Side-chain swaps in an antibody against a plasmid stabilization protein

The starting design is an antibody Fv modelled against a plasmid stabilization protein from the Bacteroidota/Chlorobiota group.

Target: MKIQLTKTFIDRLNKLVDFIAEDKPTTARKFKVDILNRINKLNKMYYRNRKSIHFNDDNIRELIFKGFKIIYKVYLKEKKIVIFAILKYEENVS

Starting design: VH: QVQLQQSGAEVMKPGASVKISCKGTGYNFAIDSMEWVKQRPGHGLERIGEIEPFDGETNYNEKFRGKATFTADKSSKTAYMQLSSLTSEDSAVYYCARKSFDLEARDYWGQGTSVTVSS VL: DVLMTQTPLSLPVSLGDQASISCRSSQSLYDEYLGTFLEWYLQKPGQSPKLLIYKVSNRASGVPDRFSGSGSGTDFTLKISRVEAEDLGVYYCFQSTYKPYTFGGGTKLEIK

Co-folded model of the target and the binder:
């Protein structure tokens, strides 16, 4: 499976990284690396994560990691995964 | 097919607010961003900003912060832009455009909504 | 902000001519990880803009192959190999590599 990161996802990720880096630049760098490393694991286990509550599409999944929700779409025919969003995950907030 | 249908022309007085709608059909409205673009007579195109309908995340060109406000309603497949405290500088044609997350480009545009601010 | 400068401002042509429109950015539009987000749009009189080219050189669906985009860094070009009457209007380049995303000033393609 090929993993494609969209500019929208990168922009959202960099905004989060920049916010953390205002106070703790080393922590911000580790956060970015940890997020990207976790995304690379989707190459093998991409349907283990839950369906997205934001979309009516079974191929759009949410990876929950470090208090964030990473949203991606699986394209089985093209053998690719497109990562297109990251946002704060709050389990008990509608 | 993908269609973006905008609300009709508006004639407004200075100091008023106006809300322009853009209904997107023929695609999954929640996935692609909706962008807003301004065109004054005799001027080029100017991007105002965008909204992502699935979670309501917005980004604005700083020039329009406080002037423009975006919202979206997934159930009605409609994006909105409100312009506040209207002046003659706000007289323009306003476009909505779909930013395809696949192409990462504005592949479909609404027909435009003319806003005229006059005393 | 990334300033986008288009030349020429007006391009008079005869039908069948080759046309070339330049777009220059105030800084490189190349992102080492994501590449370059440079688009071309045509706005015909009385109409909405229409996407021609995205990511420098990819033609949008339904765009004739007489349109081609090229360039890198700060210098980008749209070429029309044989101008037809339906190609007349204002051409805009647009960059979306760096916020705020910005349009060029436009190039009017018109008959001599």
């Amino acid at each position: 499976m090929k993993i494609q990161l969209t500019k929208t996802f990168i922009d959202r990720l960099n905004k989060l990284v920049d916010f953390i880096a205002e106070d703790k630049p080393t922590t911000a760098r580790k956060f970015k690396v940890d997020i990207l490393n976790r995304i690379n694991k989707l190459n093998k286990m991409y349907y283990r994560n839950r369906k997205s509550i934001h979309f009516n599409d079974d191929n759009i999944r949410e990876l929950i990691f470090k208090g964030f929700k990473i949203i991606y779409k699986v394209y089985l025919k093209e053998k690719k995964i497109v990562i297109f969003a990251i946002l704060k995950y709050e389990e008990n907030v509608s | 097919q993908v269609q973006l249908q905008q609300s009709g022309a508006e004639v407004m007085k200075p100091g008023a607010s106006v809300k322009i709608s853009c209904k997107g059909t023929g695609y999954n409205f929640a996935i692609d961003s909706m962008e807003w673009v301004k065109q004054r007579p005799g001027h080029g195109l100017e991007r105002i900003g965008e909204i992502e309908p699935f979670d309501g995340e917005t980004n604005y060109n700083e020039k329009f912060r406080g002037k423009a406000t975006f919202t979206a309603d997934k159930s009605s497949k409609t994006a909105y832009m409100q312009l506040s405290s209207l002046t003659s500088e706000d007289s323009a044609v306003y476009y909505c455009a779909r930013k395809s997350f696949d192409l990462e480009a504005r592949d479909y545009w609404g027909q435009g909504t003319s806003v005229t601010v006059s005393s | 902000d990334v300033l986008m400068t288009q030349t020429p401002l007006s391009l008079p042509v005869s039908l069948g001519d080759q046309a070339s429109i330049s777009c220059r950015s105030s800084q490189s539009l190349y992102d080492e990880y994501l590449g370059t987000f440079l688009e071309w749009y045509l706005q015909k009189p009385g109409q909405s803009p229409k996407l021609l080219i995205y990511k420098v050189s990819n033609r949008a669906s339904g765009v004739p192959d007489r349109f081609s985009g090229s360039g890198s860094g700060t210098d980008f070009t749209l070429k029309i190999s044989r101008v037809e009457a339906e190609d007349l209007g204002v051409y805009y380049c647009f960059q979306s590599t760096y916020k705020p995303y910005t349009f060029g000033g436009g190039t009017k393609l018109e008959i001599k």

Numbering is sequential along each chain. Antibody residues are marked heavy or light; all others are the target's. Heavy CDR-H1 and CDR-H2 lie against Phe55, with acidic side chains reaching helical Arg12. CDR-H3 covers a strand surface around Val82 and Phe84, while the light chain meets Lys7, Ile10 and Asp11.

Every structure and outcome here comes from a computer prediction, not a measurement. Each candidate is built from and compared with the reference, the best design so far.

Heavy Glu57 rests against Arg12, while heavy Glu104 touches Thr6 and hydrogen-bonds to the Lys7 backbone. Does heavy Glu57→Trp + heavy Glu104→Asp hold the target more tightly? Seemingly yes: predicted binding improves greatly, making this the reference. The tryptophan spans Asp11, Arg12 and Lys15, and the aspartate keeps the backbone bond while packing against Lys7. Broader coverage of the helix may help, though either swap could contribute.

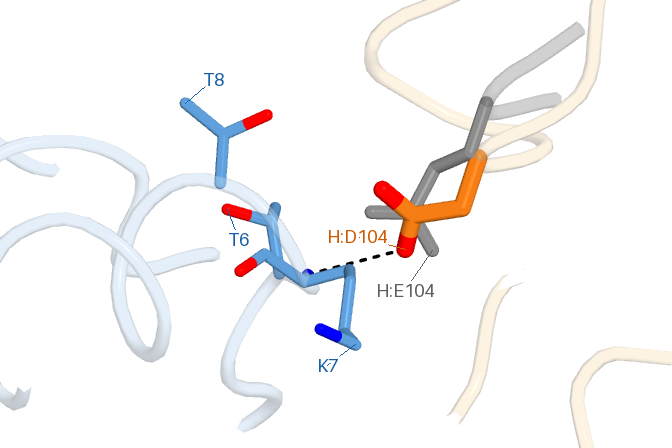
Heavy Glu104→Asp beside Thr6, Lys7 and Thr8, with the old side chain gray, the new one orange and target residues blue. In every panel, a dashed line is a polar contact in that particular model; the discussion ignores those that don't recur across predictions.

The heavy Thr58 backbone hydrogen-bonds to Lys15, and heavy Asp102 grazes Gln4 and Tyr75. Does heavy Thr58→Phe + heavy Asp102→Ile affect binding? It seems to: predicted binding weakens sharply. No reliable pose emerges, so contacts cannot explain the loss.

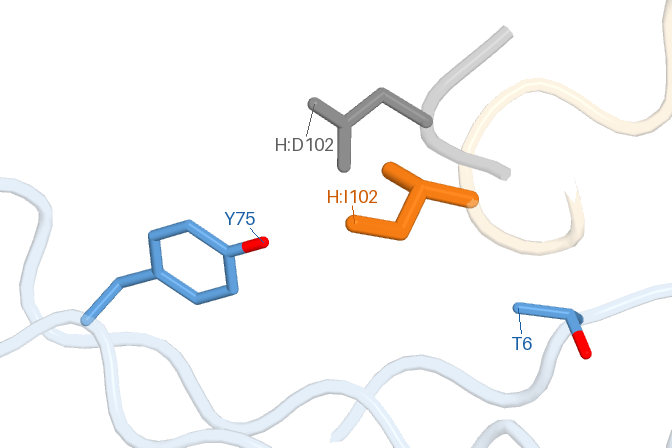
Heavy Asp102→Ile near Thr6 and Tyr75.

Heavy Trp57 lies across Asp11, Arg12 and Lys15. Is heavy Trp57→Asp predicted to bind worse than the reference? Yes, far worse. The aspartate forms a salt bridge with Arg12 but reaches neither of the others. The ring's broad surface appears more valuable than another charge pair.

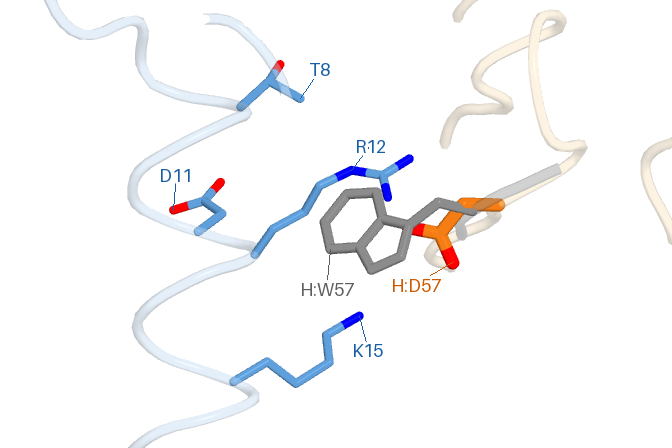
Heavy Trp57→Asp with Thr8, Asp11, Arg12 and Lys15.

Heavy Asp102 only brushes Gln4 and Tyr75. Does heavy Asp102→Leu tighten the hold? Seemingly not; the modelled grip loosens considerably. The leucine touches Glu78 and its backbone bonds to Gln4, but heavy Phe101 loses Val82 and heavy Ile31 loses Phe84. The swap may unseat its neighbours from the strands.

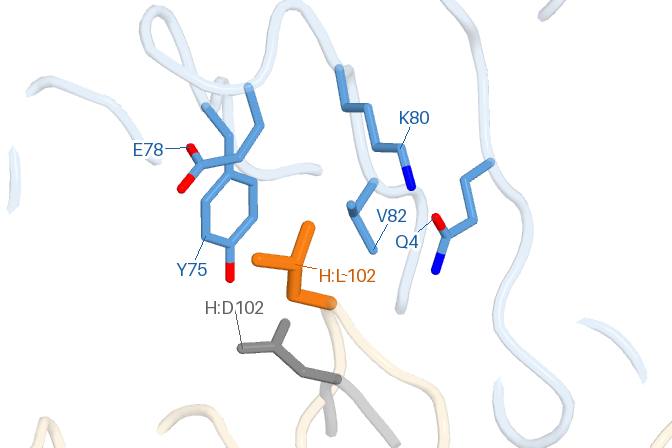
Heavy Asp102→Leu among Gln4, Tyr75, Glu78 and Val82.

Heavy Phe101 packs against Val82 and Phe84, next to the lightly engaged heavy Asp102. What does heavy Phe101→Ile + heavy Asp102→Leu do to binding? Predicted binding improves, and the pair joins the reference. The isoleucine contacts Thr6, Tyr75, Val82 and Phe84, the leucine contacts Tyr75 and Glu78, and both backbones bond to Gln4. Since the leucine alone hurt, the isoleucine makes the difference in this pairing, perhaps because its smaller size lets both settle.

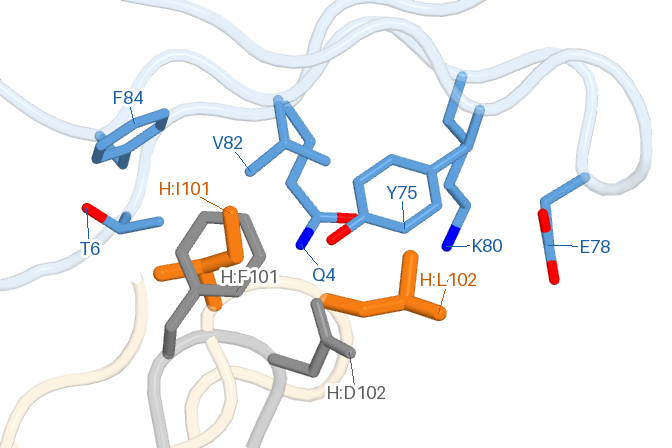
Heavy Phe101→Ile + heavy Asp102→Leu with Gln4, Tyr75, Val82 and Phe84.

Heavy Ala30 touches Phe55, and heavy Asp55 forms a salt bridge with Arg12. Is heavy Ala30→Asp + heavy Asp55→Phe a poorer binder? Yes, much poorer in the prediction. The pose shifts, leaving the new aspartate without a steady partner and the phenylalanine against Leu16 and Leu87. Losing the salt bridge or putting charge beside an aromatic ring could each be responsible.

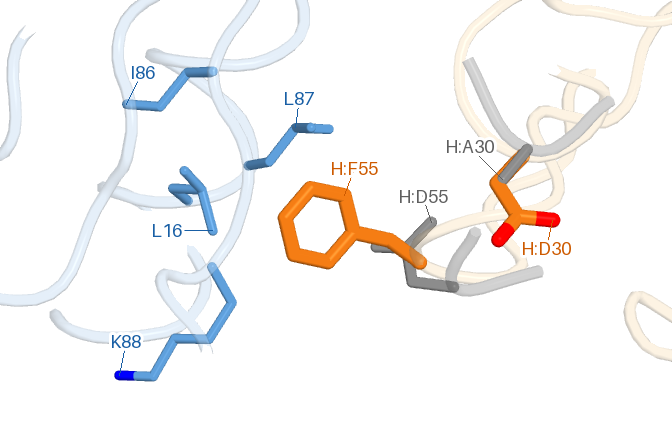
Heavy Ala30→Asp + heavy Asp55→Phe with Leu16 and Leu87, the old binder superimposed on the new pose.

Heavy Asp55 pairs with Arg12, and the light Thr97 backbone bonds to Lys7. Does heavy Asp55→Ser + light Thr97→Ser grip more firmly? Seemingly not; the computed grip is far looser. The antibody moves, the heavy serine has no stable contact and the light serine merely grazes Lys7. Both candidates lacking this acid have shifted, suggesting it helps fix the pose, though neither isolates it.

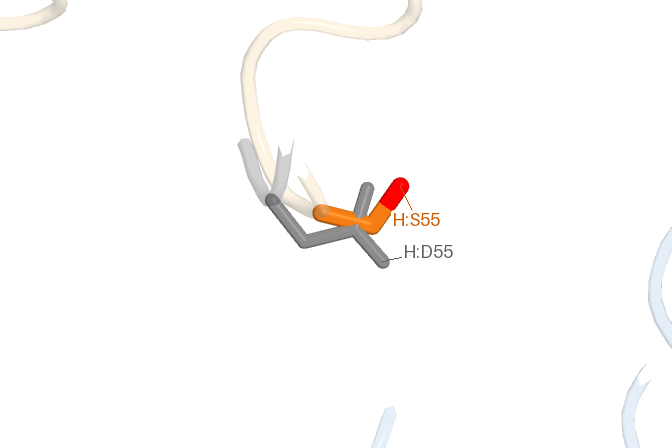
Heavy Asp55→Ser, with the old binder laid onto the new pose and no target residue close enough to draw.

Heavy Ile31 sits against Phe55, Ile60 and Phe84. Does heavy Ile31→Leu matter for binding? It seems to: predicted binding improves, and the swap is carried forward. The leucine keeps both phenylalanines and gives up Ile60. Its different branching may fit the rings better, but the contacts alone do not explain the gain.

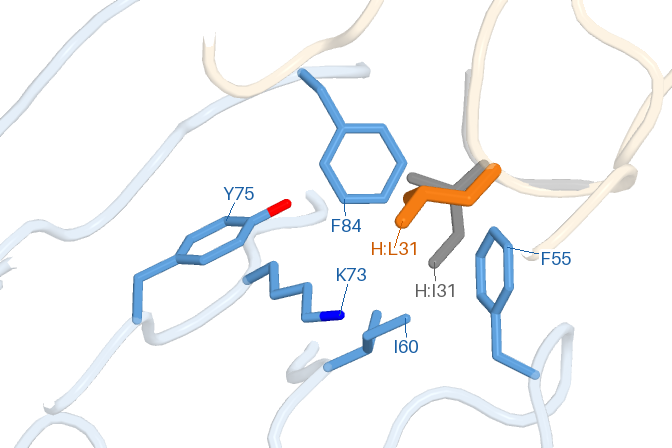
Heavy Ile31→Leu near Phe55, Ile60 and Phe84.

Light Ser96 skims Lys7, while light Tyr101 hydrogen-bonds to Lys7 and Asp11. Is light Ser96→Phe + light Tyr101→Arg expected to bind worse? Yes, by a wide margin. The phenylalanine packs against Lys7 and the arginine pairs with Asp11, but the pose shifts and heavy Leu31 leaves Phe84. Added bulk in CDR-L3 may displace the antibody.

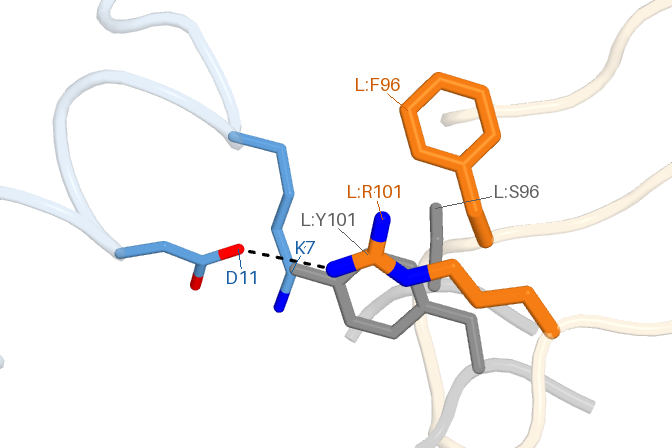
Light Ser96→Phe + light Tyr101→Arg beside Lys7 and Asp11.

Heavy Ile101 lies against Thr6, Tyr75, Val82 and Phe84, and heavy Asp104 bonds to the Lys7 backbone. Does heavy Ile101→Trp + heavy Asp104→Ser hold on better? Seemingly not; predicted binding falls steeply, with no trustworthy pose. Crowding by tryptophan and loss of the acid are both plausible causes, but there are no contacts to check.

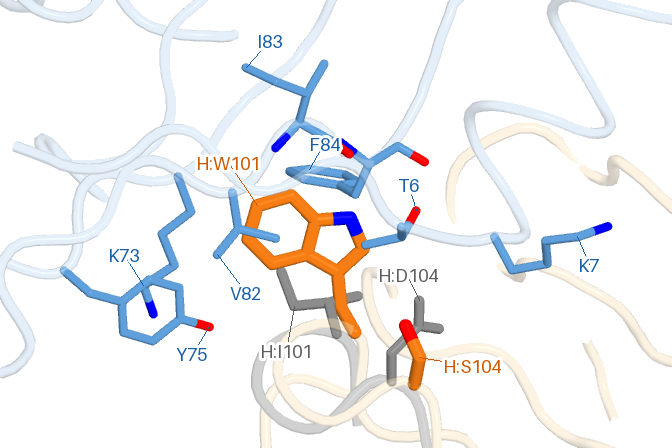
Heavy Ile101→Trp + heavy Asp104→Ser laid onto the earlier pose, with Thr6, Lys7, Tyr75 and Phe84.

Heavy Phe54 nestles among His54, Phe55, Ile71 and Ala85, and light Leu34 covers Leu5, Lys7 and Ile10. Does heavy Phe54→Val + light Leu34→Asn change binding? It appears to: modelled binding is much weaker. In a shifted pose, the valine finds no lasting contact and the asparagine keeps only Lys7. Giving up two largely hydrophobic patches together probably accounts for it.

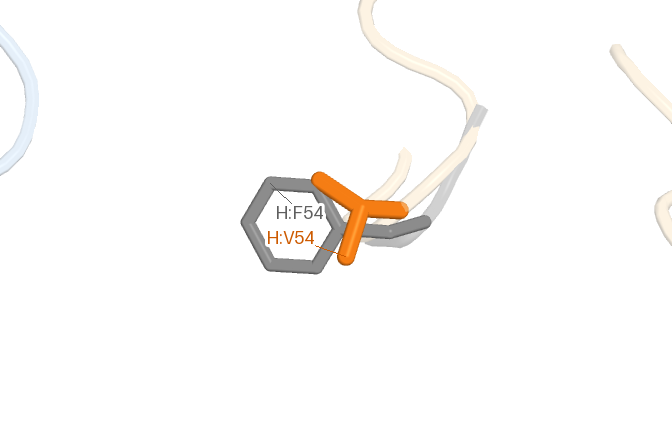
Heavy Phe54→Val, with the old binder overlaid on the new pose and no target residue within drawing range.

Heavy Phe54 occupies that patch around Ile71, while light Lys99 forms a salt bridge with Asp11. Is heavy Phe54→Trp + light Lys99→Tyr worse than the reference? Yes, it is predicted to be worse. The tryptophan retains the patch and adds Leu87, but the tyrosine makes no steady contact. The lost salt bridge is a likely cost, although the larger ring cannot be cleared.

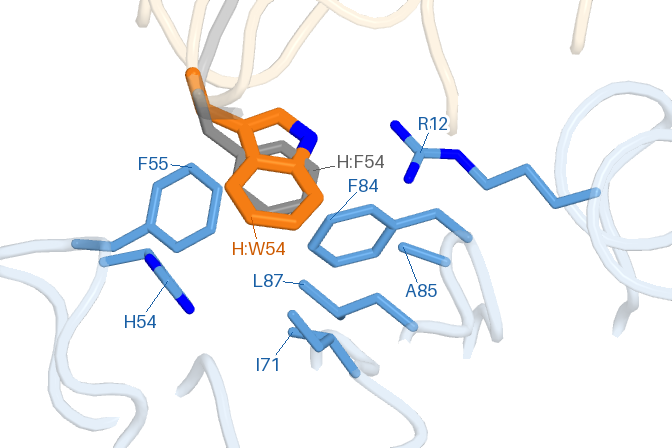
Heavy Phe54→Trp among His54, Phe55, Ile71, Ala85 and Leu87.

Heavy Asp104 touches Thr6 and bonds to the Lys7 backbone, while light Thr97 bonds to Lys7 through its own backbone. Does heavy Asp104→Trp + light Thr97→Glu strengthen the grip? Seemingly not; the predicted grip slackens greatly. The glutamate adds a salt bridge to Lys7, and the tryptophan covers Thr6, Lys7 and Thr8. However, the bond to the Lys7 backbone disappears, and heavy Glu50 and heavy Trp57 lose Thr8. An acid probably suits the exposed backbone amides at this helix's start better than a ring does.

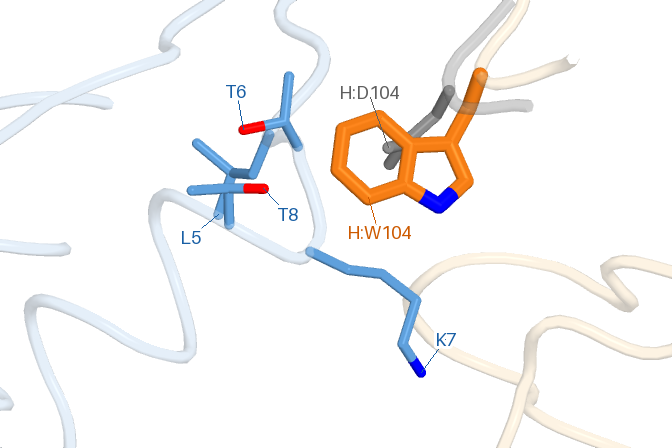
Heavy Asp104→Trp beside Thr6, Lys7 and Thr8.

In the current reference, heavy Trp57 covers Thr8, Asp11 and Arg12. Does heavy Trp57→Asp affect binding in this setting? It seems to: computed binding drops sharply. This time the aspartate pairs with Lys15 and the pose shifts. The same loss in two backgrounds supports a need for broad packing here.

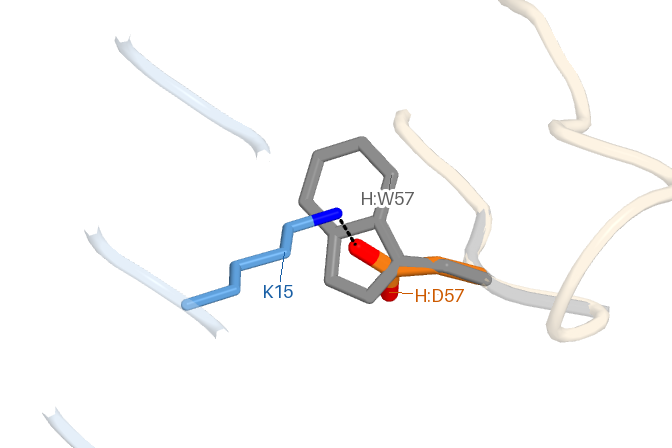
Heavy Trp57→Asp near Lys15, with the old binder placed on the new pose.

Heavy Asn28 makes only glancing contact with Phe55. Is heavy Asn28→Asp predicted to bind worse? No, the two are comparable, and the reference stays. The new charge sits near the target's Asp57 without evident penalty, perhaps because it lies at the rim of the interface.

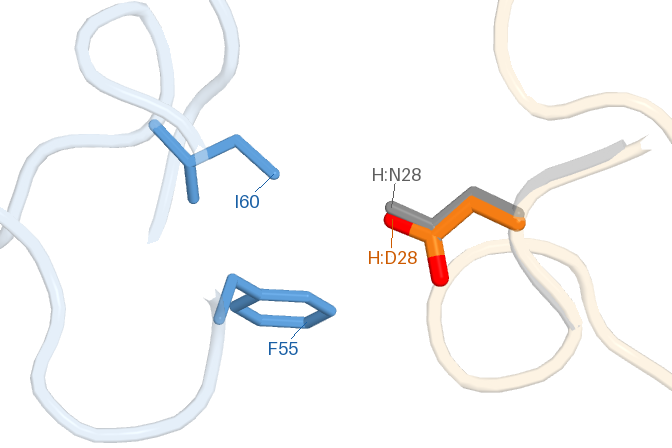
Heavy Asn28→Asp near Phe55 and Ile60.

Heavy Lys99 hydrogen-bonds to Thr8, and heavy Asp104 to the Lys7 backbone. Does heavy Lys99→Asn + heavy Asp104→His cling more tightly? Seemingly not; the modelled grip loosens. The asparagine has no regular partner, and the histidine only packs against Lys7. Both hydrogen bonds are gone, which likely explains the decline, though their shares are unknown.

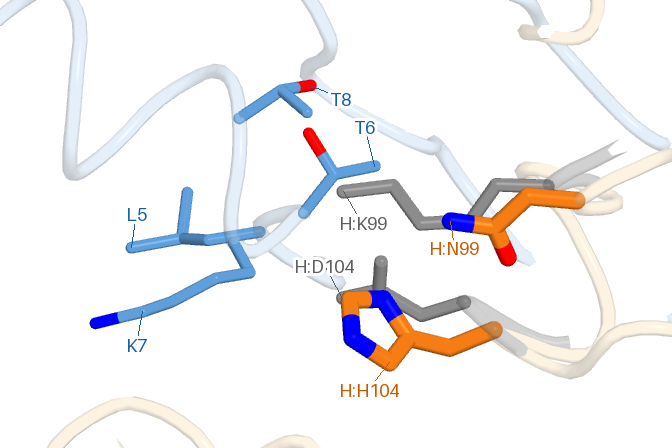
Heavy Lys99→Asn + heavy Asp104→His with Thr6, Lys7 and Thr8.

Light Tyr33 now has no consistent contact, while light Tyr101 bonds to Lys7 and Asp11. Does light Tyr33→Arg + light Tyr101→Asp alter predicted binding? It doesn't appear to, so the reference stands. The arginine reaches Leu36, close to the like-charged Lys32, while the aspartate makes no firm contact and several light-chain contacts with Lys7 and Asp11 vanish. Either these contribute little or the arginine compensates.

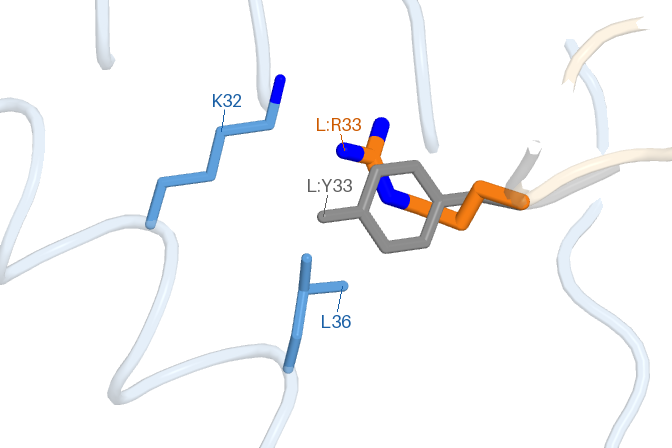
Light Tyr33→Arg near Lys32 and Leu36.

Heavy Glu52 and heavy Asp55 both form salt bridges with Arg12, and the former also touches Thr8. Is heavy Glu52→Leu + heavy Asp55→Glu a weaker binder? Yes, weaker in the model. The new glutamate keeps its bridge and touches Leu87, but the leucine scarcely reaches Arg12. That arginine may be best held by two acids, although the longer replacement could also matter.

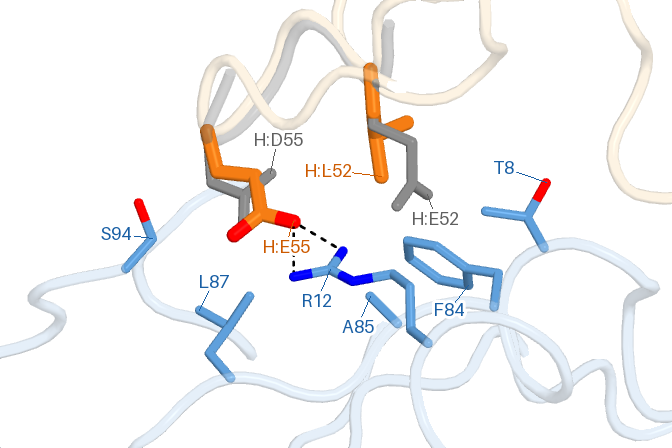
Heavy Glu52→Leu + heavy Asp55→Glu with Thr8, Arg12 and Leu87.

The best design overall carries heavy Ile31→Leu + heavy Glu57→Trp + heavy Phe101→Ile + heavy Asp102→Leu + heavy Glu104→Asp. It is predicted to bind far better than the start, with a confidently modelled interface.

Final design: VH: QVQLQQSGAEVMKPGASVKISCKGTGYNFALDSMEWVKQRPGHGLERIGEIEPFDGWTNYNEKFRGKATFTADKSSKTAYMQLSSLTSEDSAVYYCARKSILLDARDYWGQGTSVTVSS VL: DVLMTQTPLSLPVSLGDQASISCRSSQSLYDEYLGTFLEWYLQKPGQSPKLLIYKVSNRASGVPDRFSGSGSGTDFTLKISRVEAEDLGVYYCFQSTYKPYTFGGGTKLEIK

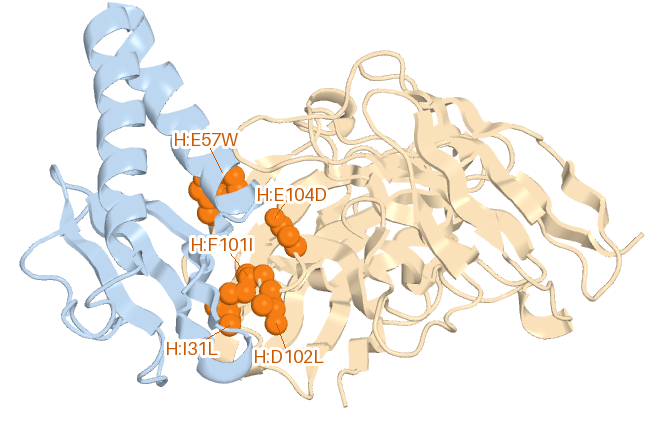
The final complex, with the target pale blue, the binder pale orange and side chains that differ from the start as orange spheres.

The predictions favor a binder that grips the helix and the neighbouring strands together. On the helix, they favor tryptophan at heavy 57 across Thr8, Asp11 and Arg12, acids at heavy 52 and 55 for Arg12, and aspartate at heavy 104 for the Lys7 backbone. Lysines at heavy 99 and light 99 meet Thr8 and Asp11, and light Leu34 covers Leu5 and Ile10. On the strands and nearby loop, they favor phenylalanine at heavy 54 by Ile71, leucine at heavy 31 against Phe55 and Phe84, and isoleucine and leucine together at heavy 101 and 102.

The predictions disfavor trading heavy Trp57 for an acid, or placing leucine at heavy 102 beside heavy Phe101. Less certainly, because the swaps came in pairs, they argue against removing the acids around Arg12, shrinking heavy Phe54, or putting large rings at heavy 101, heavy 104 or light 96. An extra salt bridge does not reliably make up for disturbed packing.